Side chain by side chain: a minibinder for a PIG-L family deacetylase

The starting design was a 70-residue minibinder, modelled with one strand running alongside a strand of its target, a PIG-L family deacetylase from Bacillota. Every structure and binding outcome described here was computed rather than measured.

Target sequence: MYKEERKKYMENVLVIGAHPDDIELGCIGTVLKLKSAGKKIIYLVMTNGGNWEKKTYIDRLCETKNAVNSVNFDEVIIGNIKDGHLLHNPKTIDYLSNIIKKYEIDTVLCQYFKDSHQDHVNVGLSAISISSICENLLFYESLTSTEFIPNLFIDISDFEEQKKSLLRKYTSQIEKYKKRNQNLLSYIEAKDKLNGIKSCSNYSEGLMIYKMKG

Starting binder: MKKKIKKDKGDGIVVEVDDDGDGAVELTLNINSDDDDYIKKSLDKVAALAKSFKDAKQAIIVINFDGDDN

The two are predicted to dock like this:
Amino acid sequence: MYKEERKKYMENVLVIGAHPDDIELGCIGTVLKLKSAGKKIIYLVMTNGGNWEKKTYIDRLCETKNAVNSVNFDEVIIGNIKDGHLLHNPKTIDYLSNIIKKYEIDTVLCQYFKDSHQDHVNVGLSAISISSICENLLFYESLTSTEFIPNLFIDISDFEEQKKSLLRKYTSQIEKYKKRNQNLLSYIEAKDKLNGIKSCSNYSEGLMIYKMKG
Amino acid sequence: MKKKIKKDKGDGIVVEVDDDGDGAVELTLNINSDDDDYIKKSLDKVAALAKSFKDAKQAIIVINFDGDDN
């Protein structure tokens, strides 16, 4: 069988997070791996991190800027929706549709829609609504996801240290969990290690395929 | 160091440029219309401007699309 040199897949990837750090927590290892393979990555965060806990959104935006500066994505887009105000509605769908068409997106990575956080639910449902205009939709796990059962594992062993380095840029989130007597980085590393055990690698990220063209 | 530059070439679409030297350039676009053609033209304009910075530095596009709602 001849190689598929003429057919390309997963060339133009839109990765969507509801809030600053969602992408880094859930699938940044996968994203870095795709970028290392020469894929075009459009990084989209829907909200500005203005928060329900009175944290300043300026600090969260600065943390995102520091993280993305160290990677050099093909495009970085930050929506300034306030935390808690992300809706599954025609405006959000039209916004995502325009981005997909503009950048010829074939693959969407978005957080899973079964979740206790309303913004996560709404962005995940919005990704489903626009899935008819792209070839692939895969979900990544959030800390608050429910019923997340991965059916695809991405070996990110070569990217785990870079992932942790990016997560360290989110100082406000690290401090938030430290005040709860929790270590966010250790938790994420343990999750990636557990996924690695399930997939015969040192570290993996788990994804749920919604739709994938074969 | 911040420089704020407004770019309007007669289409009524304004992109504010915040370039702090060696860091990423921030391009802010305010979308306060739900007209699909306006949104498309707005995205095309800011993306073209972002591309002009790409060889030198990361461009970050900030989109405010709820207008004066709050």

The binder's fourth strand formed backbone hydrogen bonds with target Val76, Ile78 and Asn80. Its first helix lay against target Asn98 and Lys102, while Glu26, on its third strand, made a salt bridge with target Lys65. Each variant was built from the running best, which at first was this design.

Ala48Asp put an acid on the binder's first helix, where alanine had no lasting contact with the target. The complex was predicted to hold about as tightly as that of the running best. Aspartate found no steady partner either, and the mutation was set aside.

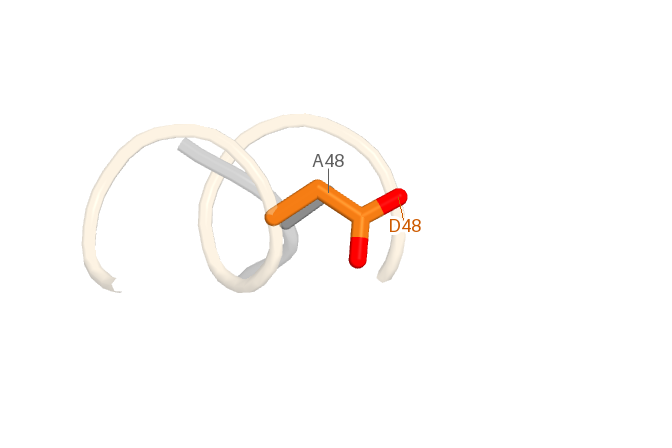
Ala48Asp, with the old side chain gray and the new one orange; target residues, blue in close-ups, are too distant to appear here. The close-ups each come from a single predicted structure, whose polar contacts are dashed; the text counts only contacts that most of the models share.

Leu43Lys replaced a leucine on the same helix that rested against target Asn98. Predicted affinity came out far behind the running best. The variant could not be placed on the target with confidence, so no new contacts could be read. A charge was probably costly in a partly buried spot between helices.

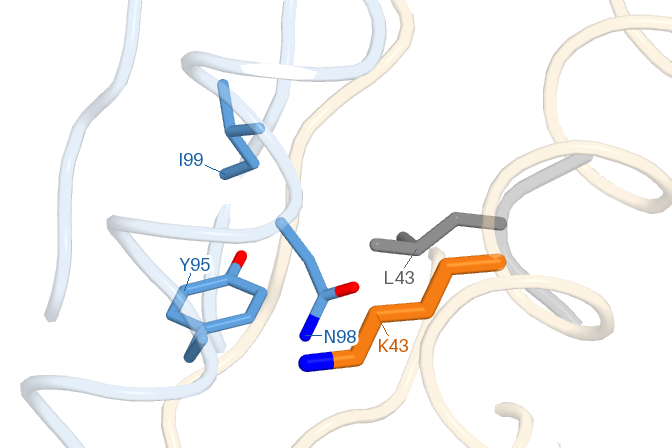
Leu43Lys laid onto the earlier design's pose, with target Tyr95, Asn98 and Ile99.

Ile63Gly removed a fourth-strand side chain that touched target Ile77 and Tyr95, at a residue whose backbone bonded to target Ile78 and Asn80. With glycine in place, the binder was predicted to hold far more loosely. No reliable pose emerged. Glycine offers no side-chain packing and makes strands more flexible, and either could have mattered.

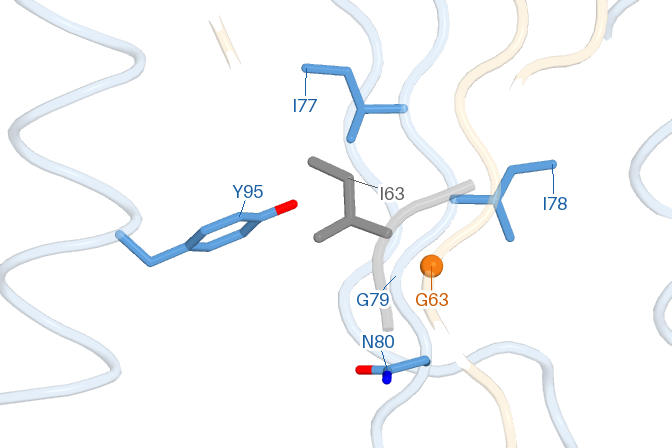
Ile63Gly with target Ile77, Ile78, Asn80 and Tyr95.

Ile60Gln changed a residue on that strand nestled among target Lys65, Val68, Val76 and Ile78. Modelled recognition of the target was far poorer than in the running best. The binder's placement became uncertain, plausibly because an amide needs hydrogen-bond partners that this largely greasy patch could not supply.

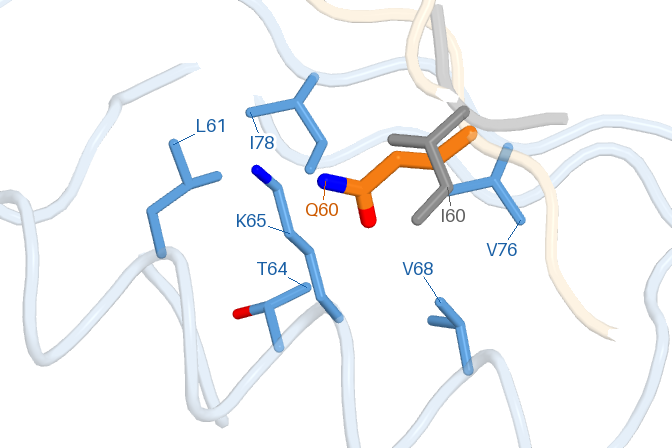
Ile60Gln laid onto the earlier design's pose, with target Lys65, Val68, Val76 and Ile78.

Ala59Thr enlarged a fourth-strand residue that only grazed target Val76. Computed binding came out stronger than for the running best, and the mutation was carried forward. Threonine made a hydrogen bond to target Glu75. That bond likely helped, perhaps along with threonine's natural preference for strands.

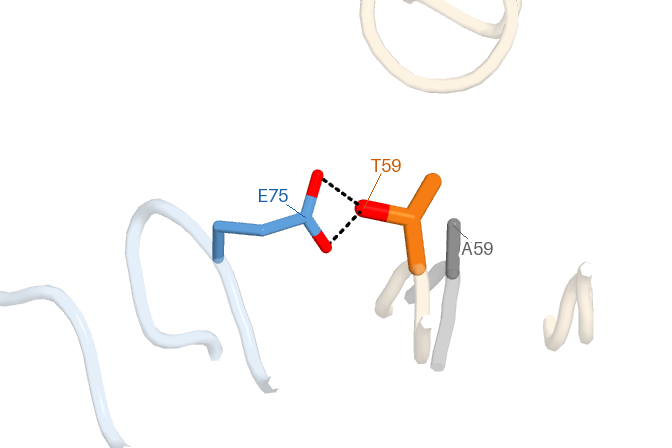
Ala59Thr with target Glu75.

Ala48Asp was then built on the Thr59 design, where the helix alanine still lacked a steady target contact. This variant was the stronger predicted binder and became the running best. Asp48 now formed a salt bridge with target Lys102, and binder Leu43 settled against target Tyr95. Thr59 may have seated the binder so that the charges could meet, a reminder that a mutation's effect can depend on its background.

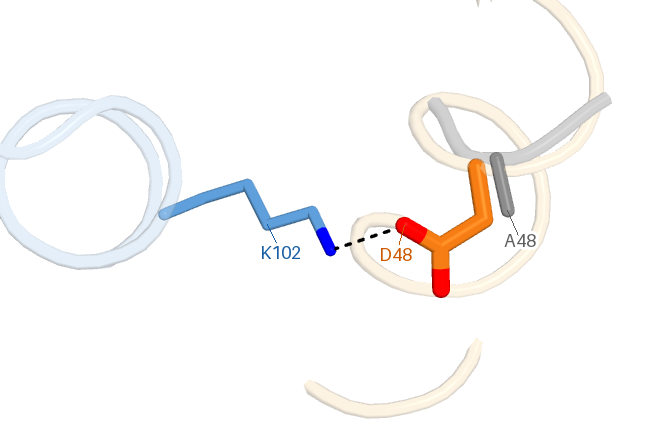
Ala48Asp with target Lys102.

Thr59Val exchanged the binder hydroxyl that bonded to target Glu75 for a methyl group. The complex was predicted to be far less tight than that of the running best. Valine only brushed target Glu75 and Val76. Since it has nearly threonine's shape and also favors strands, the comparison pointed to the hydroxyl as the useful feature.

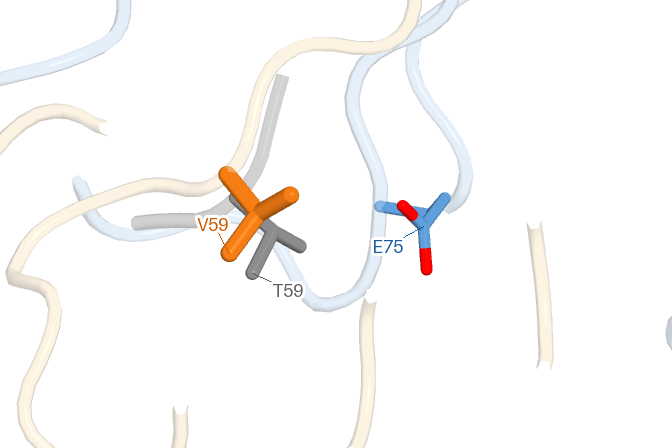
Thr59Val with target Glu75.

Phe65Ser took away a ring, in the loop after the binder's fourth strand, that lay against target Ile81, Lys91 and Tyr95. Expected affinity fell behind the running best. Serine hydrogen-bonded to target Asn80, but binder Ile63 and Asn64 lost their bonds to that residue. A small polar contact apparently could not replace the ring's broad packing.

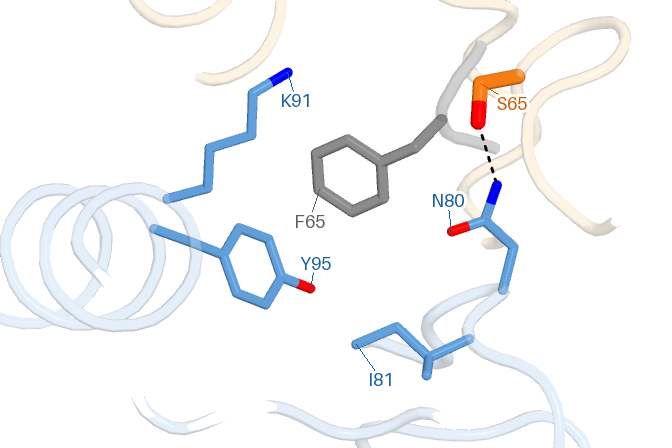
Phe65Ser with target Asn80, Ile81, Lys91 and Tyr95.

Asp69Pro altered the binder's tail, where aspartate leaned on target Lys82 and formed a salt bridge with it. With proline, the binder was predicted to hold much as before, so the running best stood. Proline lay against target Trp52 instead. Either the exchange was even or the tail contributed little.

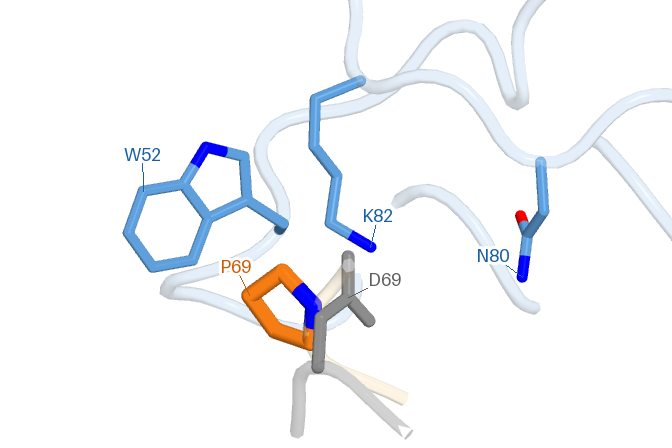
Asp69Pro with target Trp52, Asn80 and Lys82.

Asp34Gln neutralized a binder loop residue that had a salt bridge to target Lys91. Predicted recognition was about equal to that of the running best, and aspartate stayed. Glutamine scarcely reached the lysine, suggesting that the bridge was worth little, as is common for charge pairs exposed to water.

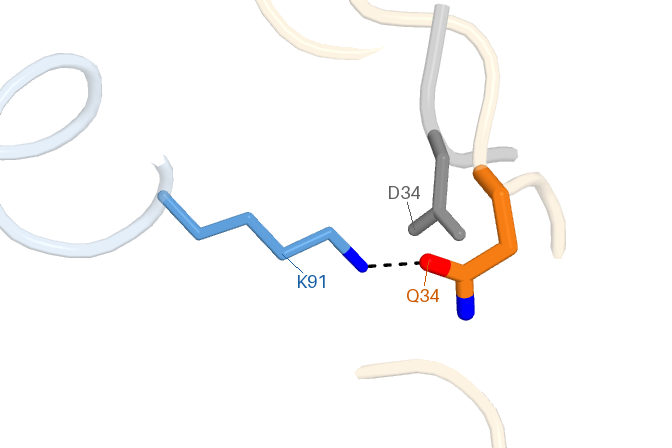
Asp34Gln with target Lys91.

Gln58Thr shortened a fourth-strand side chain that hydrogen-bonded to the backbone of target Asn72 and Phe73 and rested on both, as well as on target Val76. Computed binding came out far weaker than for the running best. Threonine merely skimmed target Asn69, Asn72 and Val76. Binder Thr59 gained a backbone bond to target Val76, but binder Ile60 lost touch with target Lys65. Threonine was probably too short to reach the target loop as glutamine had.

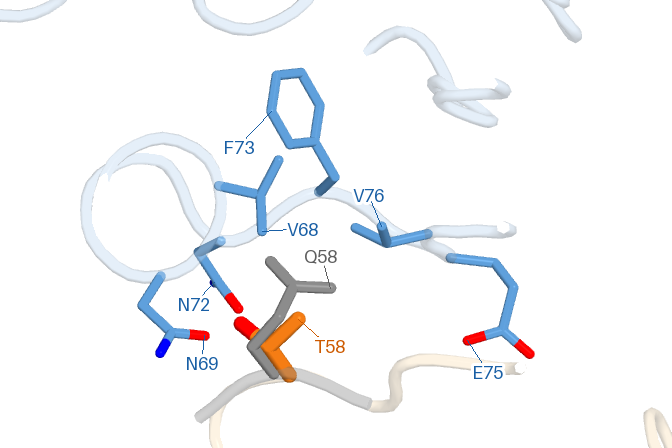
Gln58Thr with target Asn69, Asn72, Phe73 and Val76.

Asn64Leu replaced a fourth-strand amide that hydrogen-bonded to target Asn80. The variant was predicted to be neither stronger nor weaker, and it was not kept. Leucine packed against Asn80, the backbone of binder Phe65 bonded to that same residue, and binder Ala47 met target Tyr103. These contacts may have offset the lost bond.

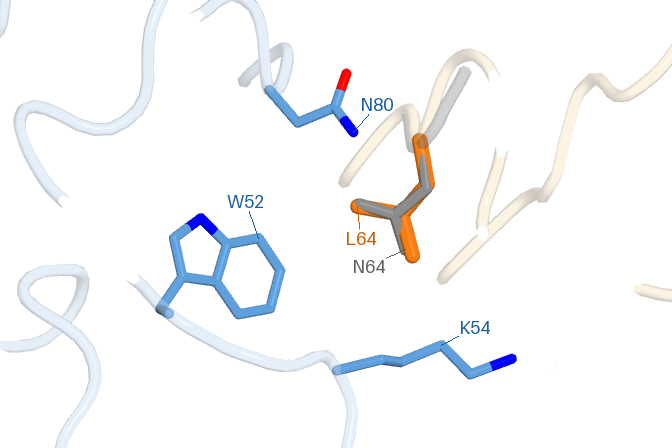
Asn64Leu with target Trp52, Lys54 and Asn80.

Val62Leu lengthened a fourth-strand side chain that had only glancing contact with target Ile78 and Asn80. The complex was predicted to be tighter than that of the running best, and the mutation joined Thr59 and Asp48. Leucine pressed against target Lys65 and Ile78, while a hydrogen bond to target Asn80 passed from binder Asn64 to the backbone of Phe65. The extra reach likely filled space that valine had left open.

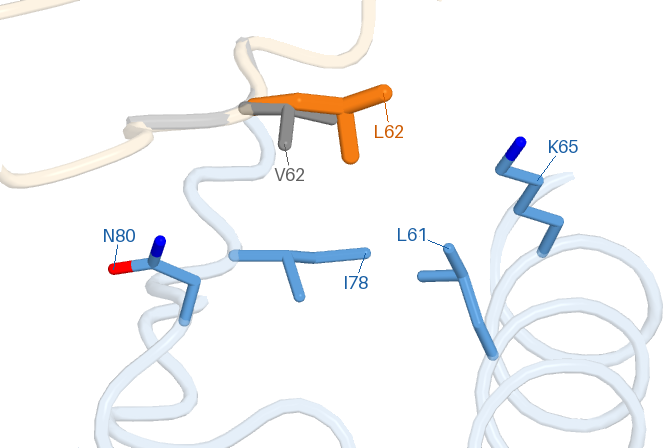
Val62Leu with target Leu61, Lys65, Ile78 and Asn80.

Ala24Val added bulk to a binder loop that lightly touched target Asn69. With valine, the binder was expected to hold the target about as before, and alanine was retained. The contact remained just as faint, so the position seemed too peripheral for the added carbons to matter.

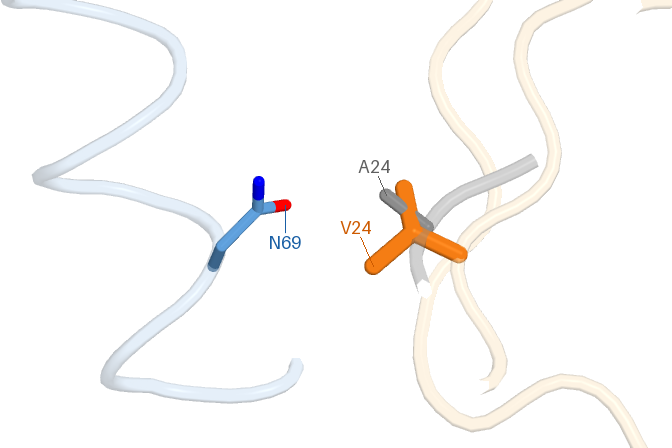
Ala24Val with target Asn69.

Ile63Asp put a charge in the binder's paired strand, in place of the isoleucine lying on target Ile77 and Tyr95. Modelled recognition was far poorer than in the running best. As with glycine, there was no trustworthy pose. Both replacements lack hydrophobic bulk and are poor strand formers, which suggested that isoleucine supplied packing, support for the backbone pairing, or both.

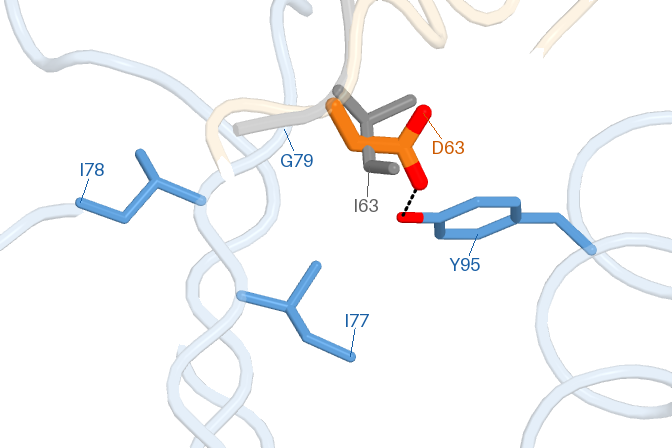
Ile63Asp with target Ile77, Ile78, Gly79 and Tyr95.

Leu62Ala trimmed the binder side chain that now reached target Lys65 and Ile78. Predicted binding came out far weaker than for the running best. Alanine hardly met Ile78, and the bond to target Asn80 shifted back from binder Phe65 to Asn64. With both alanine and valine trailing leucine, hydrophobic reach was the likeliest explanation.

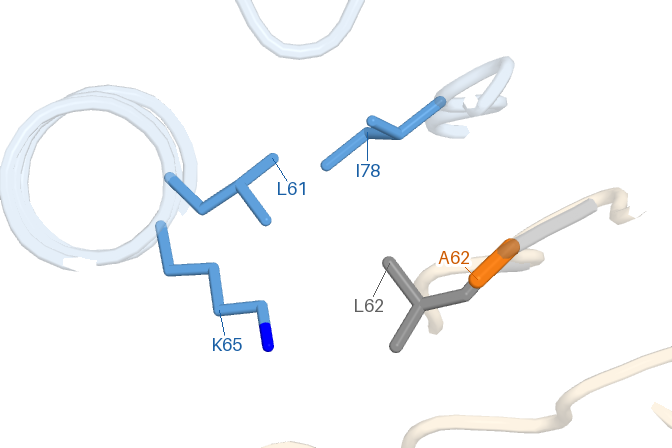
Leu62Ala with target Leu61, Lys65 and Ile78.

Gln58Lys put a long, charged side chain where the binder's glutamine bonded to the backbone of target Asn72 and Phe73. The variant was the weaker predicted binder. Lysine rested on target Asn69 without making those bonds, and binder Ile60 lost contact with target Val68. Taken with the threonine result, this implied that the site favored glutamine's amide as well as its length.

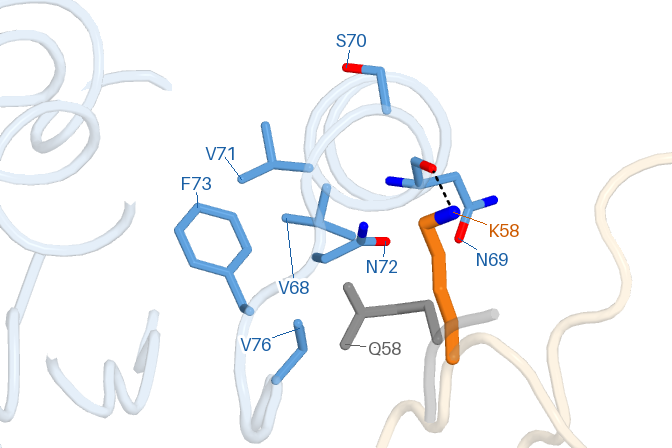
Gln58Lys with target Val68, Asn69, Asn72 and Phe73.

Asp44Glu extended an acid on the binder's first helix that had formed a salt bridge with target Lys102 at the start but by now only brushed it. Computed affinity came out about even with the running best, which stayed unchanged. Glutamate engaged the lysine no better, perhaps because binder Asp48 already did. Binder Asp34 also lost its bridge to target Lys91, again with no evident cost.

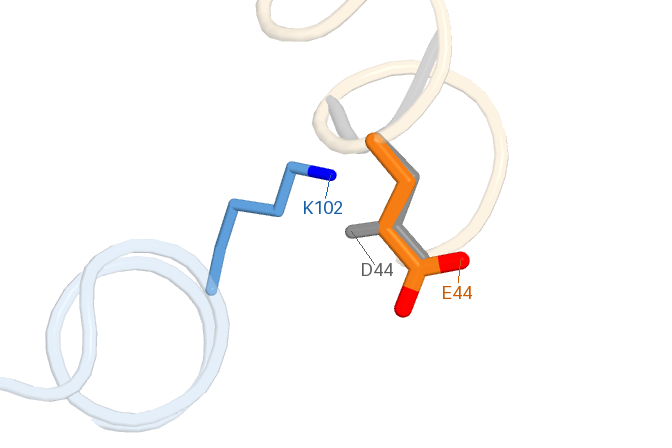
Asp44Glu with target Lys102.

The best design overall was Ala48Asp/Ala59Thr/Val62Leu. It was predicted to bind far better than the starting design, and its interface was modelled with confidence.

Final binder: MKKKIKKDKGDGIVVEVDDDGDGAVELTLNINSDDDDYIKKSLDKVADLAKSFKDAKQTIILINFDGDDN

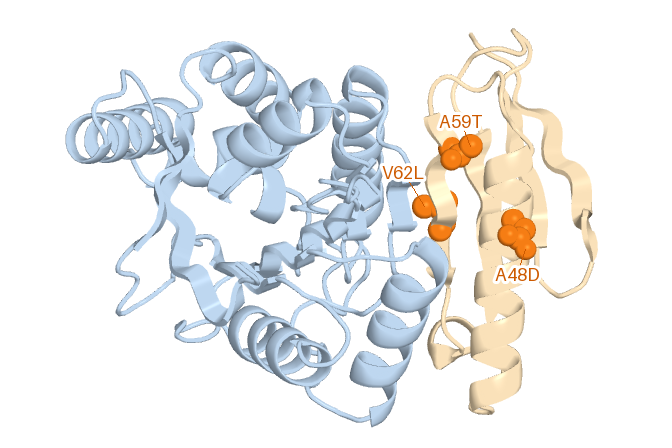
The whole final complex, with the target pale blue, the binder pale orange and the side chains that differ from the start as orange spheres.

Against this target, the predictions favored a binder strand paired with target Val76, Ile78 and Asn80 through the backbone of binder Ile61 and Ile63, with sizeable hydrophobic side chains on both faces. On one face, binder Ile60 and Leu62 covered the patch around target Lys65 and Ile78. On the other, binder Ile63 met target Ile77 and Tyr95, with the binder's Phe65 ring and helix residue Leu43 also gathered around that tyrosine.

The favored polar groups were precisely placed: glutamine at binder position 58 for the backbone of target Asn72 and Phe73, threonine at 59 for target Glu75 and, with that threonine present, aspartate at 48 for target Lys102. Binder positions 24, 34, 44, 64 and 69 each tolerated the one replacement tried. The predictions argued against putting lysine at 43, a polar side chain at 60, or glycine or an acid at 63, and against shrinking 62 or 65 or giving up the hydrogen bonds at 58 and 59.